# Tuning an antibody Fv against the sulfur reduction protein DsrE

The target, DsrE from Lactiplantibacillus: MTNLVVHVDEPAKVAMAISNVQNFVAVRPTSTVVVVVNGPAITTLTTSAWDALRQALPQVEIDACHNAMASHQISKAQLPSTVTIVPAGVVRIADLQAEGYAYLRP

The starting Fv: VH: QVQLVQSGAEVKKPGSSVKVSCKASGGTFSNLAISWVRQAPGQGLEWMGRIIPSNGITNYAQKFQGRVTITADESTSTAYMELSSLRSEDTAVYYCASNPRRKASDETRLDIWGQGTMVTVSS VL: DIQMTQSPSSLSASVGDRVTITCRASQGNIYYVAWYQQKPGKAPKLLIYDADDLQTGVPSRFSGSGSGTDFTFTISSLQPEDIATYYCQQFEGGVFTFGGGTKVEIK

The predicted pose of the binder on its target:
């Protein structure tokens, strides 16, 4: 069973990332998928950009990089309650890969 | 709901090994990370290590590296902890514990605990 | 491995008192801190995770706070059933470390 970590750091890649996650889950419905959002893409978490994914696949974890939130002046209150805040997106990705997650950057 | 049931108490001689089992029920075993935590009489908790049963990846506390081996058998939904070269200081209750995996971020804590297994090391 | 120094090792307080327990990490910028309650002869029970998140079913008089290296666990109004030993725990890179514990008694 292959678990997947999807790294989204560019706002322009959000739609492709969502499509990739939906396609992966369709083939591998029991795998764990974690989306880690950092860099400029962090601003998309305060918008409707992720709504379709959160509604269609609520089991998919979306992680927000706290350091990116701080750089873009985004507070926890501005994020959907289902988004998980992690201290550093790159550390989260490294730890998930150490746990056997495959890495995808759309 | 996941439940963890451990094997019974053991009495061992110094220099021998002990292998404690932890059987999971009521959930998907491959979604767990199973940790082992011990507690000597009147003492605090010591984490020993963990296994991710779905891929066999383990992490061990530095103190136990080289003496502890943690394994899992998905077909029986059972994790095992084997501690070698036993000394009297290894007399303790040994717990298995896991996260109830709803998210990958749930791995940061131990929500579900087994009942504990007393291991006594004496001559 | 990151060490967690927990203090005090024991305390006595009256019913209704505010109780505060601290843990300090040996390395900076840890984030995943949990707090457990353990009664004699029982396995630990998770109360708080990720520094300040309350576990489901845990009374709201229990809380956690802190960041970096310094973390605090608080019982806002001590109850008789809160007599127990409390442990902090950190998680980083697949590794857990427990604090030494704090025994809480009622005067």
């Amino acid at each position: 069973m292959t678990n997947l970590v999807v790294h989204v750091d560019e706002p322009a890649k959000v739609a492709m990332a969502i499509s990739n996650v939906q396609n992966f889950v369709a083939v591998r419905p029991t795998s764990t998928v974690v989306v880690v959002v950092n860099g400029p893409a962090i601003t998309t978490l305060t918008t409707s950009a992720w709504d379709a994914l959160r509604q269609a696949l609520p089991q998919v974890e979306i992680d927000a990089c706290h350091n990116a939130m701080a750089s873009h002046q985004i507070s926890k209150a501005q994020l959907p309650s289902t988004v998980t805040i992690v201290p550093a997106g790159v550390v989260r990705i490294a730890d998930l890969q150490a746990e056997g997650y495959a890495y995808l950057r759309p | 709901q996941v439940q963890l049931v451990q094997s019974g108490a053991e009495v061992k001689k110094p220099g021998s090994s002990v292998k404690v089992s932890c059987k999971a029920s009521g959930g998907t075993f491959s979604n767990l990370a199973i940790s082992w935590v011990r507690q000597a009489p009147g003492q605090g908790l010591e984490w020993m290590g963990r296994i991710i049963p779905s891929n066999g990846i383990t992490n061990y506390a530095q103190k136990f590296q080289g003496r502890v081996t943690i394994t899992a058998d998905e077909s029986t939904s059972t994790a095992y902890m084997e501690l070698s070269s036993l000394r009297s200081e290894d007399t303790a209750v040994y717990y298995c514990a896991s996260n109830p995996r709803r998210k990958a971020s749930d791995e940061t804590r131990l929500d579900i605990w087994g009942q504990g297994t007393m291991v006594t090391v004496s001559s | 491995d990151i060490q967690m120094t927990q203090s005090p090792s024991s305390l006595s307080a009256s019913v209704g008192d505010r109780v505060t327990i601290t843990c300090r990490a040996s390395q900076g910028n840890i984030y995943y801190v949990a707090w457990y309650q353990q009664k004699p002869g029982k396995a630990p029970k998770l109360l708080i995770y990720d520094a300040d998140d309350l576990q489901t079913g845990v009374p709201s008089r229990f809380s956690g706070s802190g960041s970096g290296t310094d973390f605090t666990f608080t019982i806002s109004s001590l109850q008789p059933e809160d007599i127990a030993t409390y442990y902090c725990q950190q998680f980083e890179g697949g590794v857990f470390t427990f604090g030494g514990g704090t025994k809480v008694e009622i005067k």

In the starting model, the antibody gathered around E99, on a helix of the target. Heavy-chain R50 formed a salt bridge with it, heavy-chain I52 and I57 lay against it, and heavy-chain N55 hydrogen-bonded to its backbone. CDR-H3 reached target E61 on a strand and target R92 on a helix. Light-chain Y31 and Y32 rested on P87 in a target loop, while light-chain E92 sat near the similarly charged target D95.

All structures and binding effects described here were computed, and none was tested by experiment. Numbering is sequential along each chain. Each round was built on and compared with the reference, the best design up to that point.

## Round 1: heavy-chain A104T

Heavy-chain A104, in CDR-H3, hydrogen-bonded to target E61 through its backbone. Threonine was predicted to diminish binding sharply, and the complex could not be modeled reliably. A branched side chain may have been awkward for the loop in this particular background. The starting design remained the reference.

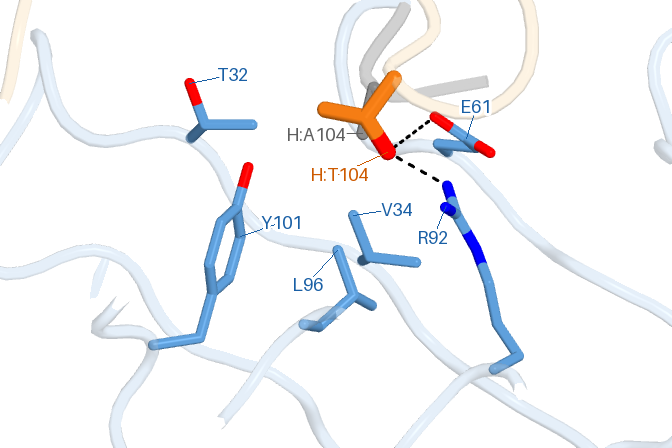
Heavy-chain A104T, with the old side chain in gray, the new one in orange, and target residues including E61 and R92 in blue. The close-ups each come from a single predicted structure, whose polar contacts are dashed; only those that persist from model to model count as bonds in the text.

## Round 2: heavy-chain P53T

Heavy-chain P53, in CDR-H2, had no lasting contact with the target. Its replacement by threonine was predicted to boost binding, and the variant became the reference. The threonine made no consistent contact either, so the benefit was probably indirect. Releasing proline's backbone constraint may have helped its neighbors settle around target E99.

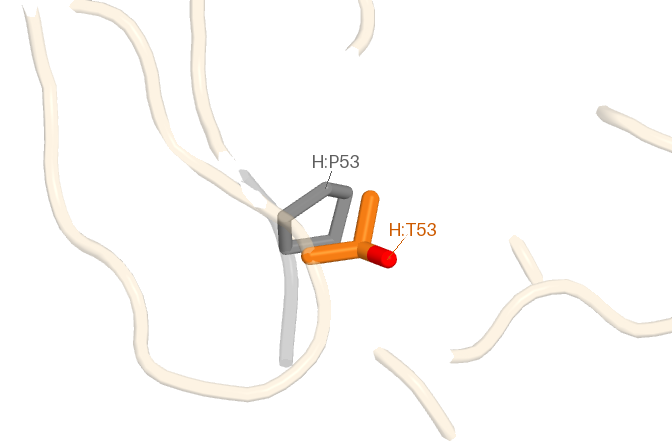
Heavy-chain P53T, with no target residue near enough to draw.

## Round 3: light-chain Y32F

This substitution removed the hydroxyl from light-chain Y32, a CDR-L1 residue resting on target P87. The prediction was greatly diminished binding, so tyrosine stayed. No dependable binding geometry emerged, and the tyrosine had shown no hydrogen bond to the target whose loss would explain the result.

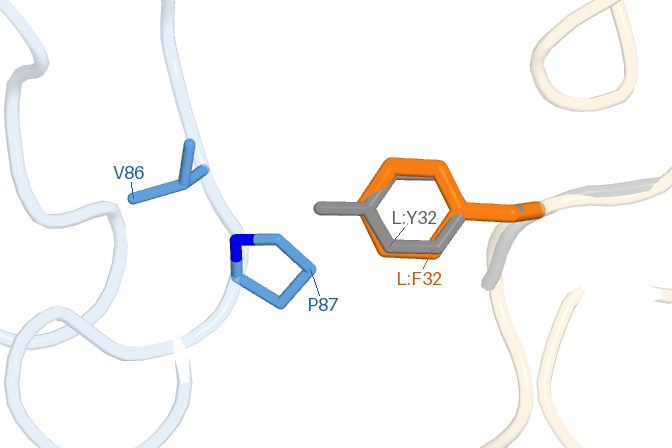
Light-chain Y32F, overlaid on the reference pose beside target V86 and P87.

## Round 4: heavy-chain I57R

Heavy-chain I57, in CDR-H2, lay against target E99. Arginine here was predicted to diminish binding severely and was dropped. The model could not place the antibody with confidence. Since heavy-chain R50 already paired with that glutamate, compact nonpolar packing may have been worth more than a second positive charge.

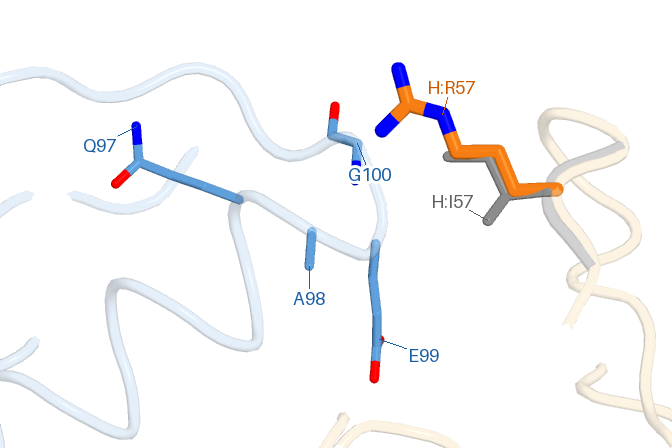
Heavy-chain I57R, overlaid on the reference pose near target A98, E99 and G100.

## Round 5: heavy-chain K103P

In the reference, heavy-chain K103 of CDR-H3 touched target E61 and hydrogen-bonded to target T84 and the backbone of target T82. Proline was predicted to diminish binding heavily, and lysine was retained. The bound orientation became uncertain. Proline lacks both lysine's reach and a backbone NH, so it could have removed contacts and distorted the loop at once.

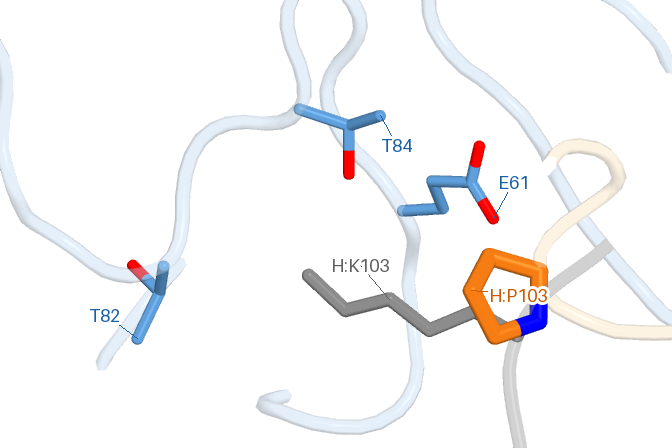
Heavy-chain K103P, overlaid on the reference pose with target E61, T82 and T84.

## Round 6: heavy-chain N55Y

Tyrosine replaced heavy-chain N55, the CDR-H2 residue hydrogen-bonded to the backbone of target E99. Predicted binding was much diminished, leaving the reference unchanged. There was no trustworthy complex to inspect, but a large ring would probably struggle to reproduce a short amide's approach to the main chain.

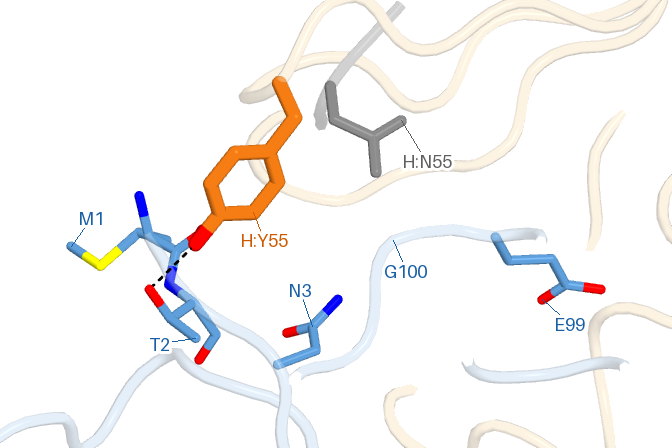
Heavy-chain N55Y near target M1, N3, E99 and G100.

## Round 7: heavy-chain E107D

Heavy-chain E107, in CDR-H3, formed a salt bridge with target R92 while sitting close to the acidic target E99. Shortening it to aspartate was predicted to diminish binding, and the substitution was set aside. The bridge disappeared while the like charge stayed near target E99, suggesting that aspartate paid the cost of an acid here without the compensation.

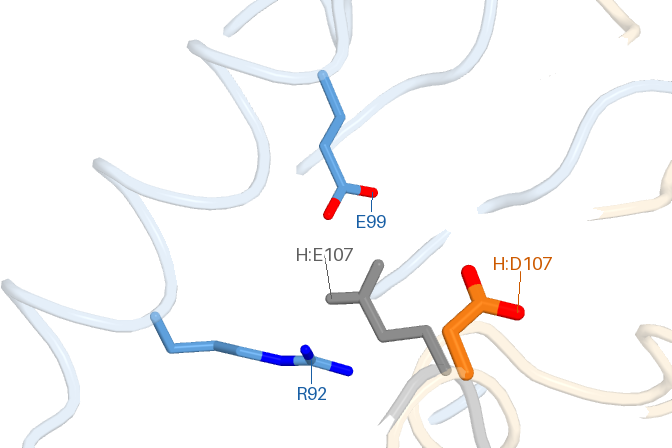
Heavy-chain E107D with target R92 and E99.

## Round 8: heavy-chain E107M/light-chain Y32T

Methionine replaced heavy-chain E107, the partner of target R92, and threonine replaced light-chain Y32 on target P87. Together they were predicted to diminish binding drastically, and neither was kept. No convincing arrangement was found. Giving up both a salt bridge and an aromatic surface may have been too costly, though their shares could not be separated.

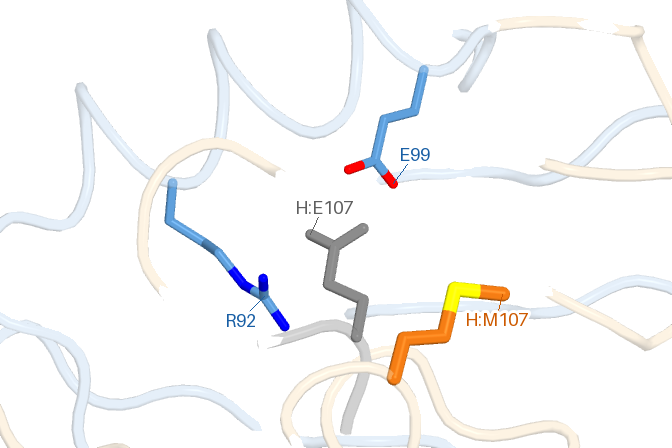
Heavy-chain E107M beside target R92 and E99.

## Round 9: heavy-chain S105Q

The backbone of heavy-chain S105, in CDR-H3, hydrogen-bonded to target E61. With glutamine, modeled binding diminished steeply, so serine remained. The variant's position on the target was unresolved. A longer side chain may have fitted poorly where the loop approached the target strand.

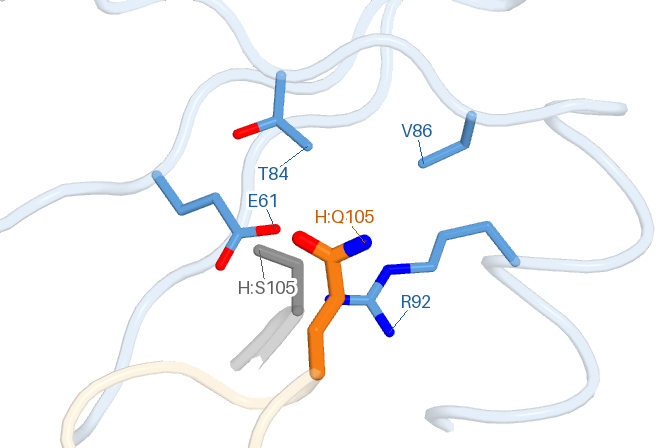
Heavy-chain S105Q with target E61, T84, V86 and R92.

## Round 10: heavy-chain E107K/light-chain G94L

This pair reversed the charge of heavy-chain E107, bridged to target R92 and close to target E99, and added a side chain at light-chain G94, a CDR-L3 position without stable target contact. The combination was predicted to boost binding and became the reference.

Light-chain L94 packed against D95, A98 and E99 on the target helix, whereas heavy-chain K107 found no lasting partner. New packing, relief of repulsion near target E99, or both may have outweighed the lost salt bridge. Neither substitution was tried alone.

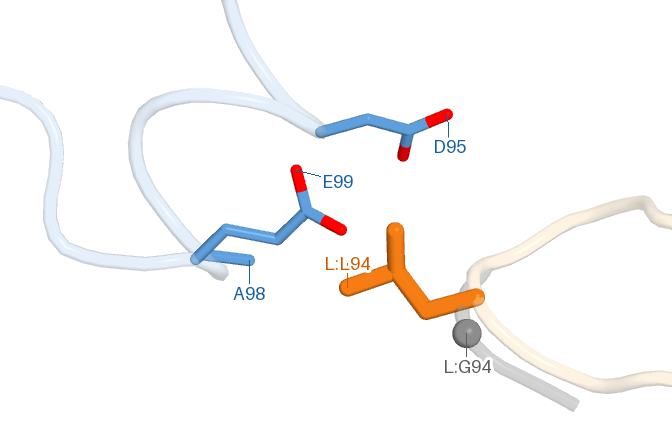
Light-chain G94L with target D95, A98 and E99.

## Round 11: heavy-chain I52K/R102S

Heavy-chain I52 in CDR-H2 touched target E99, and heavy-chain R102 in CDR-H3 lay against target Q59. Replacing both was predicted to diminish binding, and the reference stood. The lysine still touched target E99 but formed no salt bridge, while the serine only grazed target T32. Either an unpaired charge or the lost arginine packing could have been responsible.

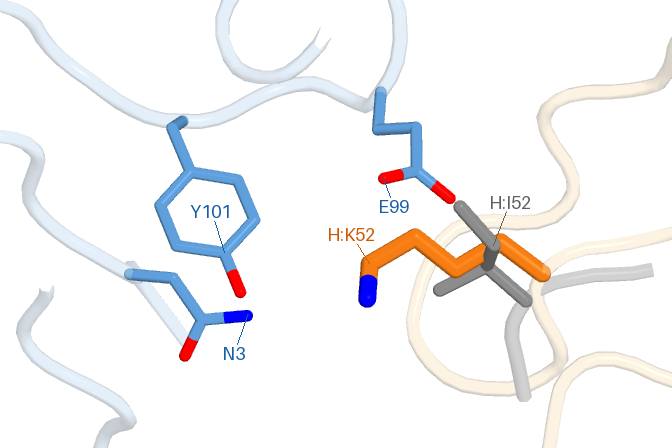
Heavy-chain I52K near target N3, E99 and Y101.

## Round 12: light-chain L94F

Light-chain L94 covered target D95, A98 and E99. Enlarging it to phenylalanine was predicted to diminish binding greatly, so leucine was kept. The ring met the same residues, and contacts alone did not explain the loss. Its rigid, flat shape may have matched the helix less well.

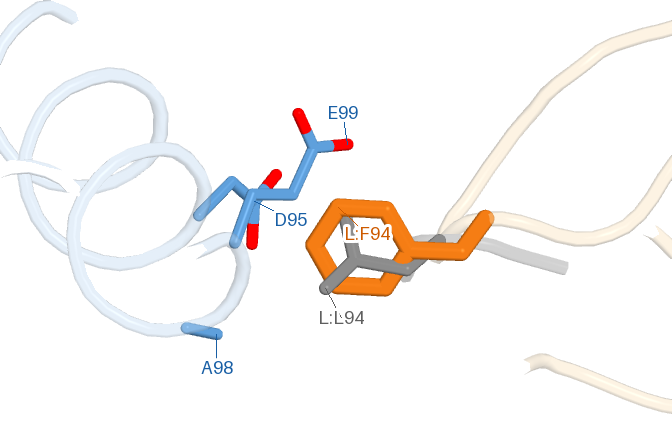
Light-chain L94F beside target D95, A98 and E99.

## Round 13: heavy-chain S54R/light-chain L94T

Arginine replaced heavy-chain S54, which brushed target M1 and N3 from CDR-H2, and threonine replaced light-chain L94 on the target helix. Binding was predicted to diminish sharply, and both were discarded.

The arginine packed against target M1 and hydrogen-bonded to the backbone of target T30, and CDR-H3 gained contacts with target S31, Q59 and T84. The threonine, however, scarcely reached target A98 and E99. Losing leucine's packing plausibly outweighed the additions, although the arginine might also have done harm.

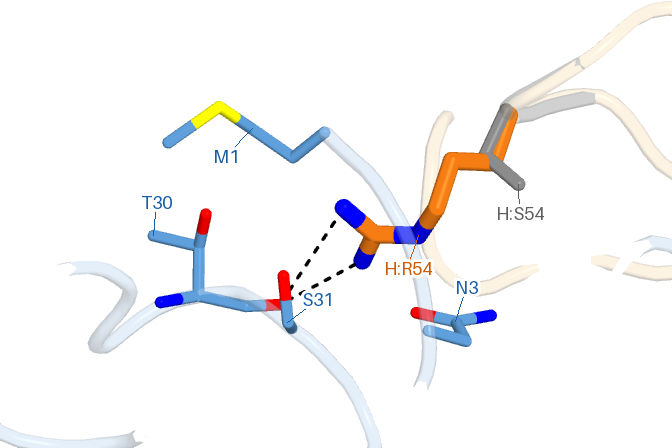
Heavy-chain S54R with target M1, N3, T30 and S31.

## Round 14: heavy-chain S105E

Heavy-chain S105 now hydrogen-bonded to target E61 through both backbone and side chain. Glutamate was predicted to diminish binding and was not adopted. It kept the backbone bond, packed against target E61 and T84, and hydrogen-bonded to the latter. Yet it also put a negative charge beside target E61 in place of a bonding hydroxyl, probably an unfavorable exchange.

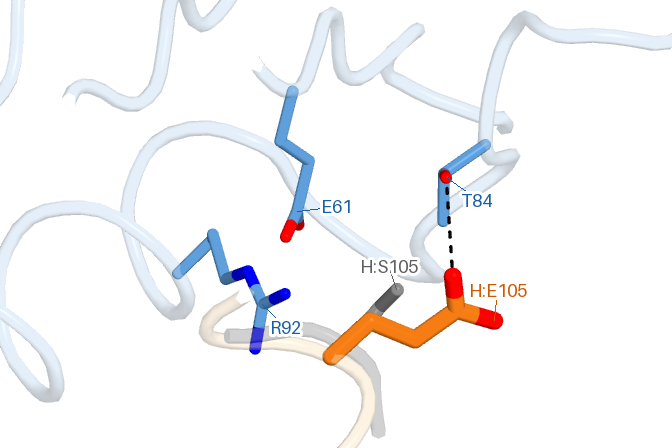
Heavy-chain S105E near target E61, T84 and R92.

## Round 15: heavy-chain A104T

The substitution from round 1 returned in the newer background, where heavy-chain A104 still made its backbone bond to target E61. This time predicted binding was essentially unchanged, and alanine stayed. Threonine preserved that bond and added hydrogen bonds to target E61 and R92, perhaps only repaying the cost of desolvating its hydroxyl. The earlier penalty evidently depended on the surrounding sequence.

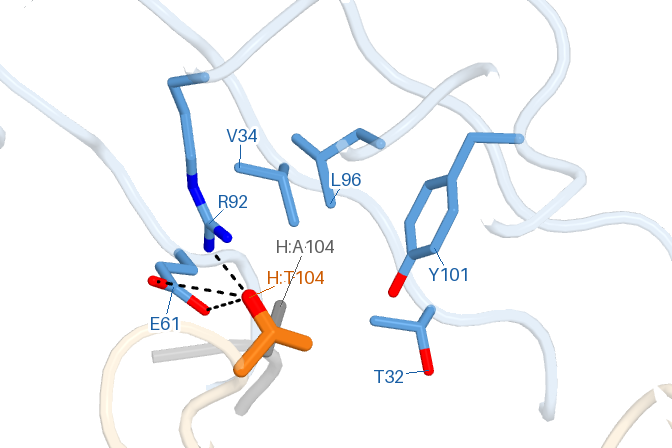
Heavy-chain A104T among target V34, E61, R92 and L96.

## Round 16: light-chain Y31L

Light-chain Y31, in CDR-L1, rested on target P87. Leucine diminished predicted binding, so the tyrosine was retained. Although leucine touched both target V86 and P87, aromatic faces pair well with proline rings, and an aliphatic side chain may have been a poorer match.

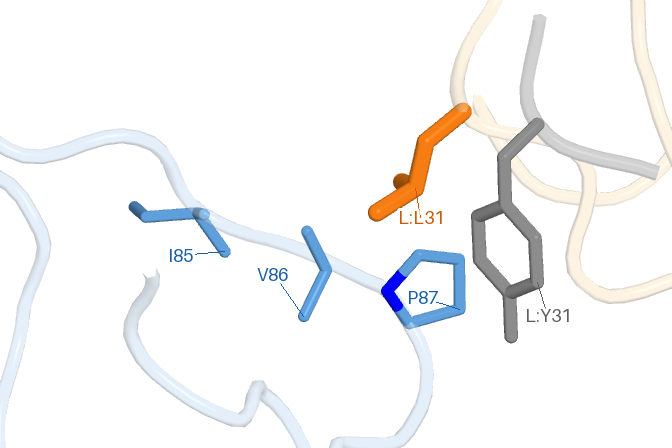
Light-chain Y31L with target I85, V86 and P87.

## Round 17: light-chain Y32F

Light-chain Y32, still on target P87, was again changed to phenylalanine. In contrast to round 3, this was predicted to boost binding, and it entered the reference.

The ring now lay against target T84, V86 and R92, and light-chain Y31 gained target H66 and I85. Heavy-chain K103 shifted its packing from target E61 to Q59, while light-chain L94 lost touch with target A98. Removing the hydroxyl seemingly allowed a broader adjustment, perhaps one made accessible by the round 10 substitutions.

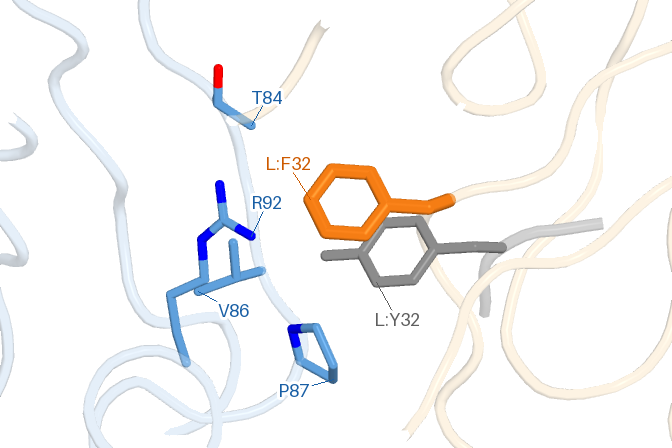
Light-chain Y32F with target T84, V86, P87 and R92.

## Round 18: light-chain D52M

Light-chain D52, in CDR-L2, formed a salt bridge with target K76. Methionine left predicted binding about level, and the reference kept aspartate. The new side chain lay along the same lysine, suggesting that nonpolar contact roughly made up for the charge pair.

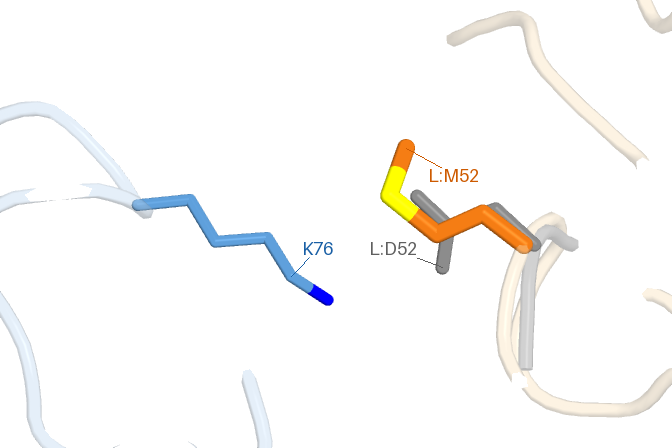
Light-chain D52M beside target K76.

## The resulting design

The best design came from round 17 and carried heavy-chain P53T/E107K and light-chain Y32F/G94L. Together these were predicted to boost binding greatly over the start, with a confidently modeled interface.

Its sequence: VH: QVQLVQSGAEVKKPGSSVKVSCKASGGTFSNLAISWVRQAPGQGLEWMGRIITSNGITNYAQKFQGRVTITADESTSTAYMELSSLRSEDTAVYYCASNPRRKASDKTRLDIWGQGTMVTVSS VL: DIQMTQSPSSLSASVGDRVTITCRASQGNIYFVAWYQQKPGKAPKLLIYDADDLQTGVPSRFSGSGSGTDFTFTISSLQPEDIATYYCQQFEGLVFTFGGGTKVEIK

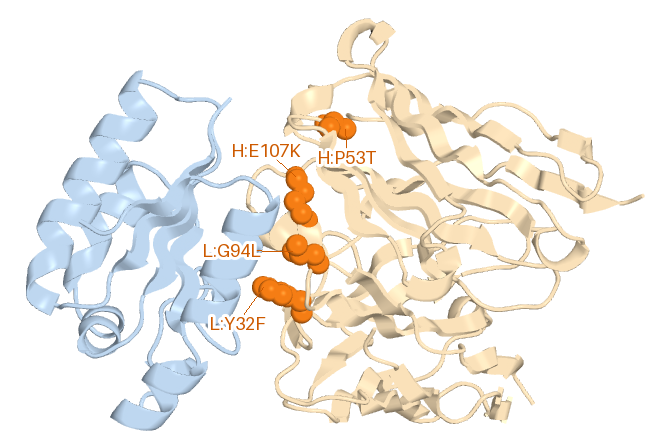
The whole final complex, with the target in pale blue, the antibody in pale orange, and side chains that differ from the start as orange spheres.

## What DsrE wanted from a binder

Around target E99, the predictions favored a salt bridge from heavy-chain R50, nonpolar packing from heavy-chain I52 and I57, and a short hydrogen-bonding side chain at heavy-chain N55, with threonine preferred to proline at heavy-chain position 53. On the same target helix, leucine suited light-chain position 94, introduced alongside lysine at heavy-chain position 107.

At target E61, they favored backbone hydrogen bonds from small residues at heavy-chain positions 104 and 105, with heavy-chain K103 retained beside them. The target surface from T84 to P87 was best served by aromatic rings: tyrosine at light-chain position 31 and, once the round 10 pair was present, phenylalanine at light-chain position 32. Light-chain position 52 accepted aspartate or methionine.

The predictions argued against arginine at heavy-chain position 57, proline at heavy-chain position 103, longer or acidic residues at heavy-chain position 105, and bulky rings at heavy-chain position 55 or light-chain position 94. Extra contacts alone did not ensure stronger predicted binding, and a substitution's value could change once other parts of the interface had changed.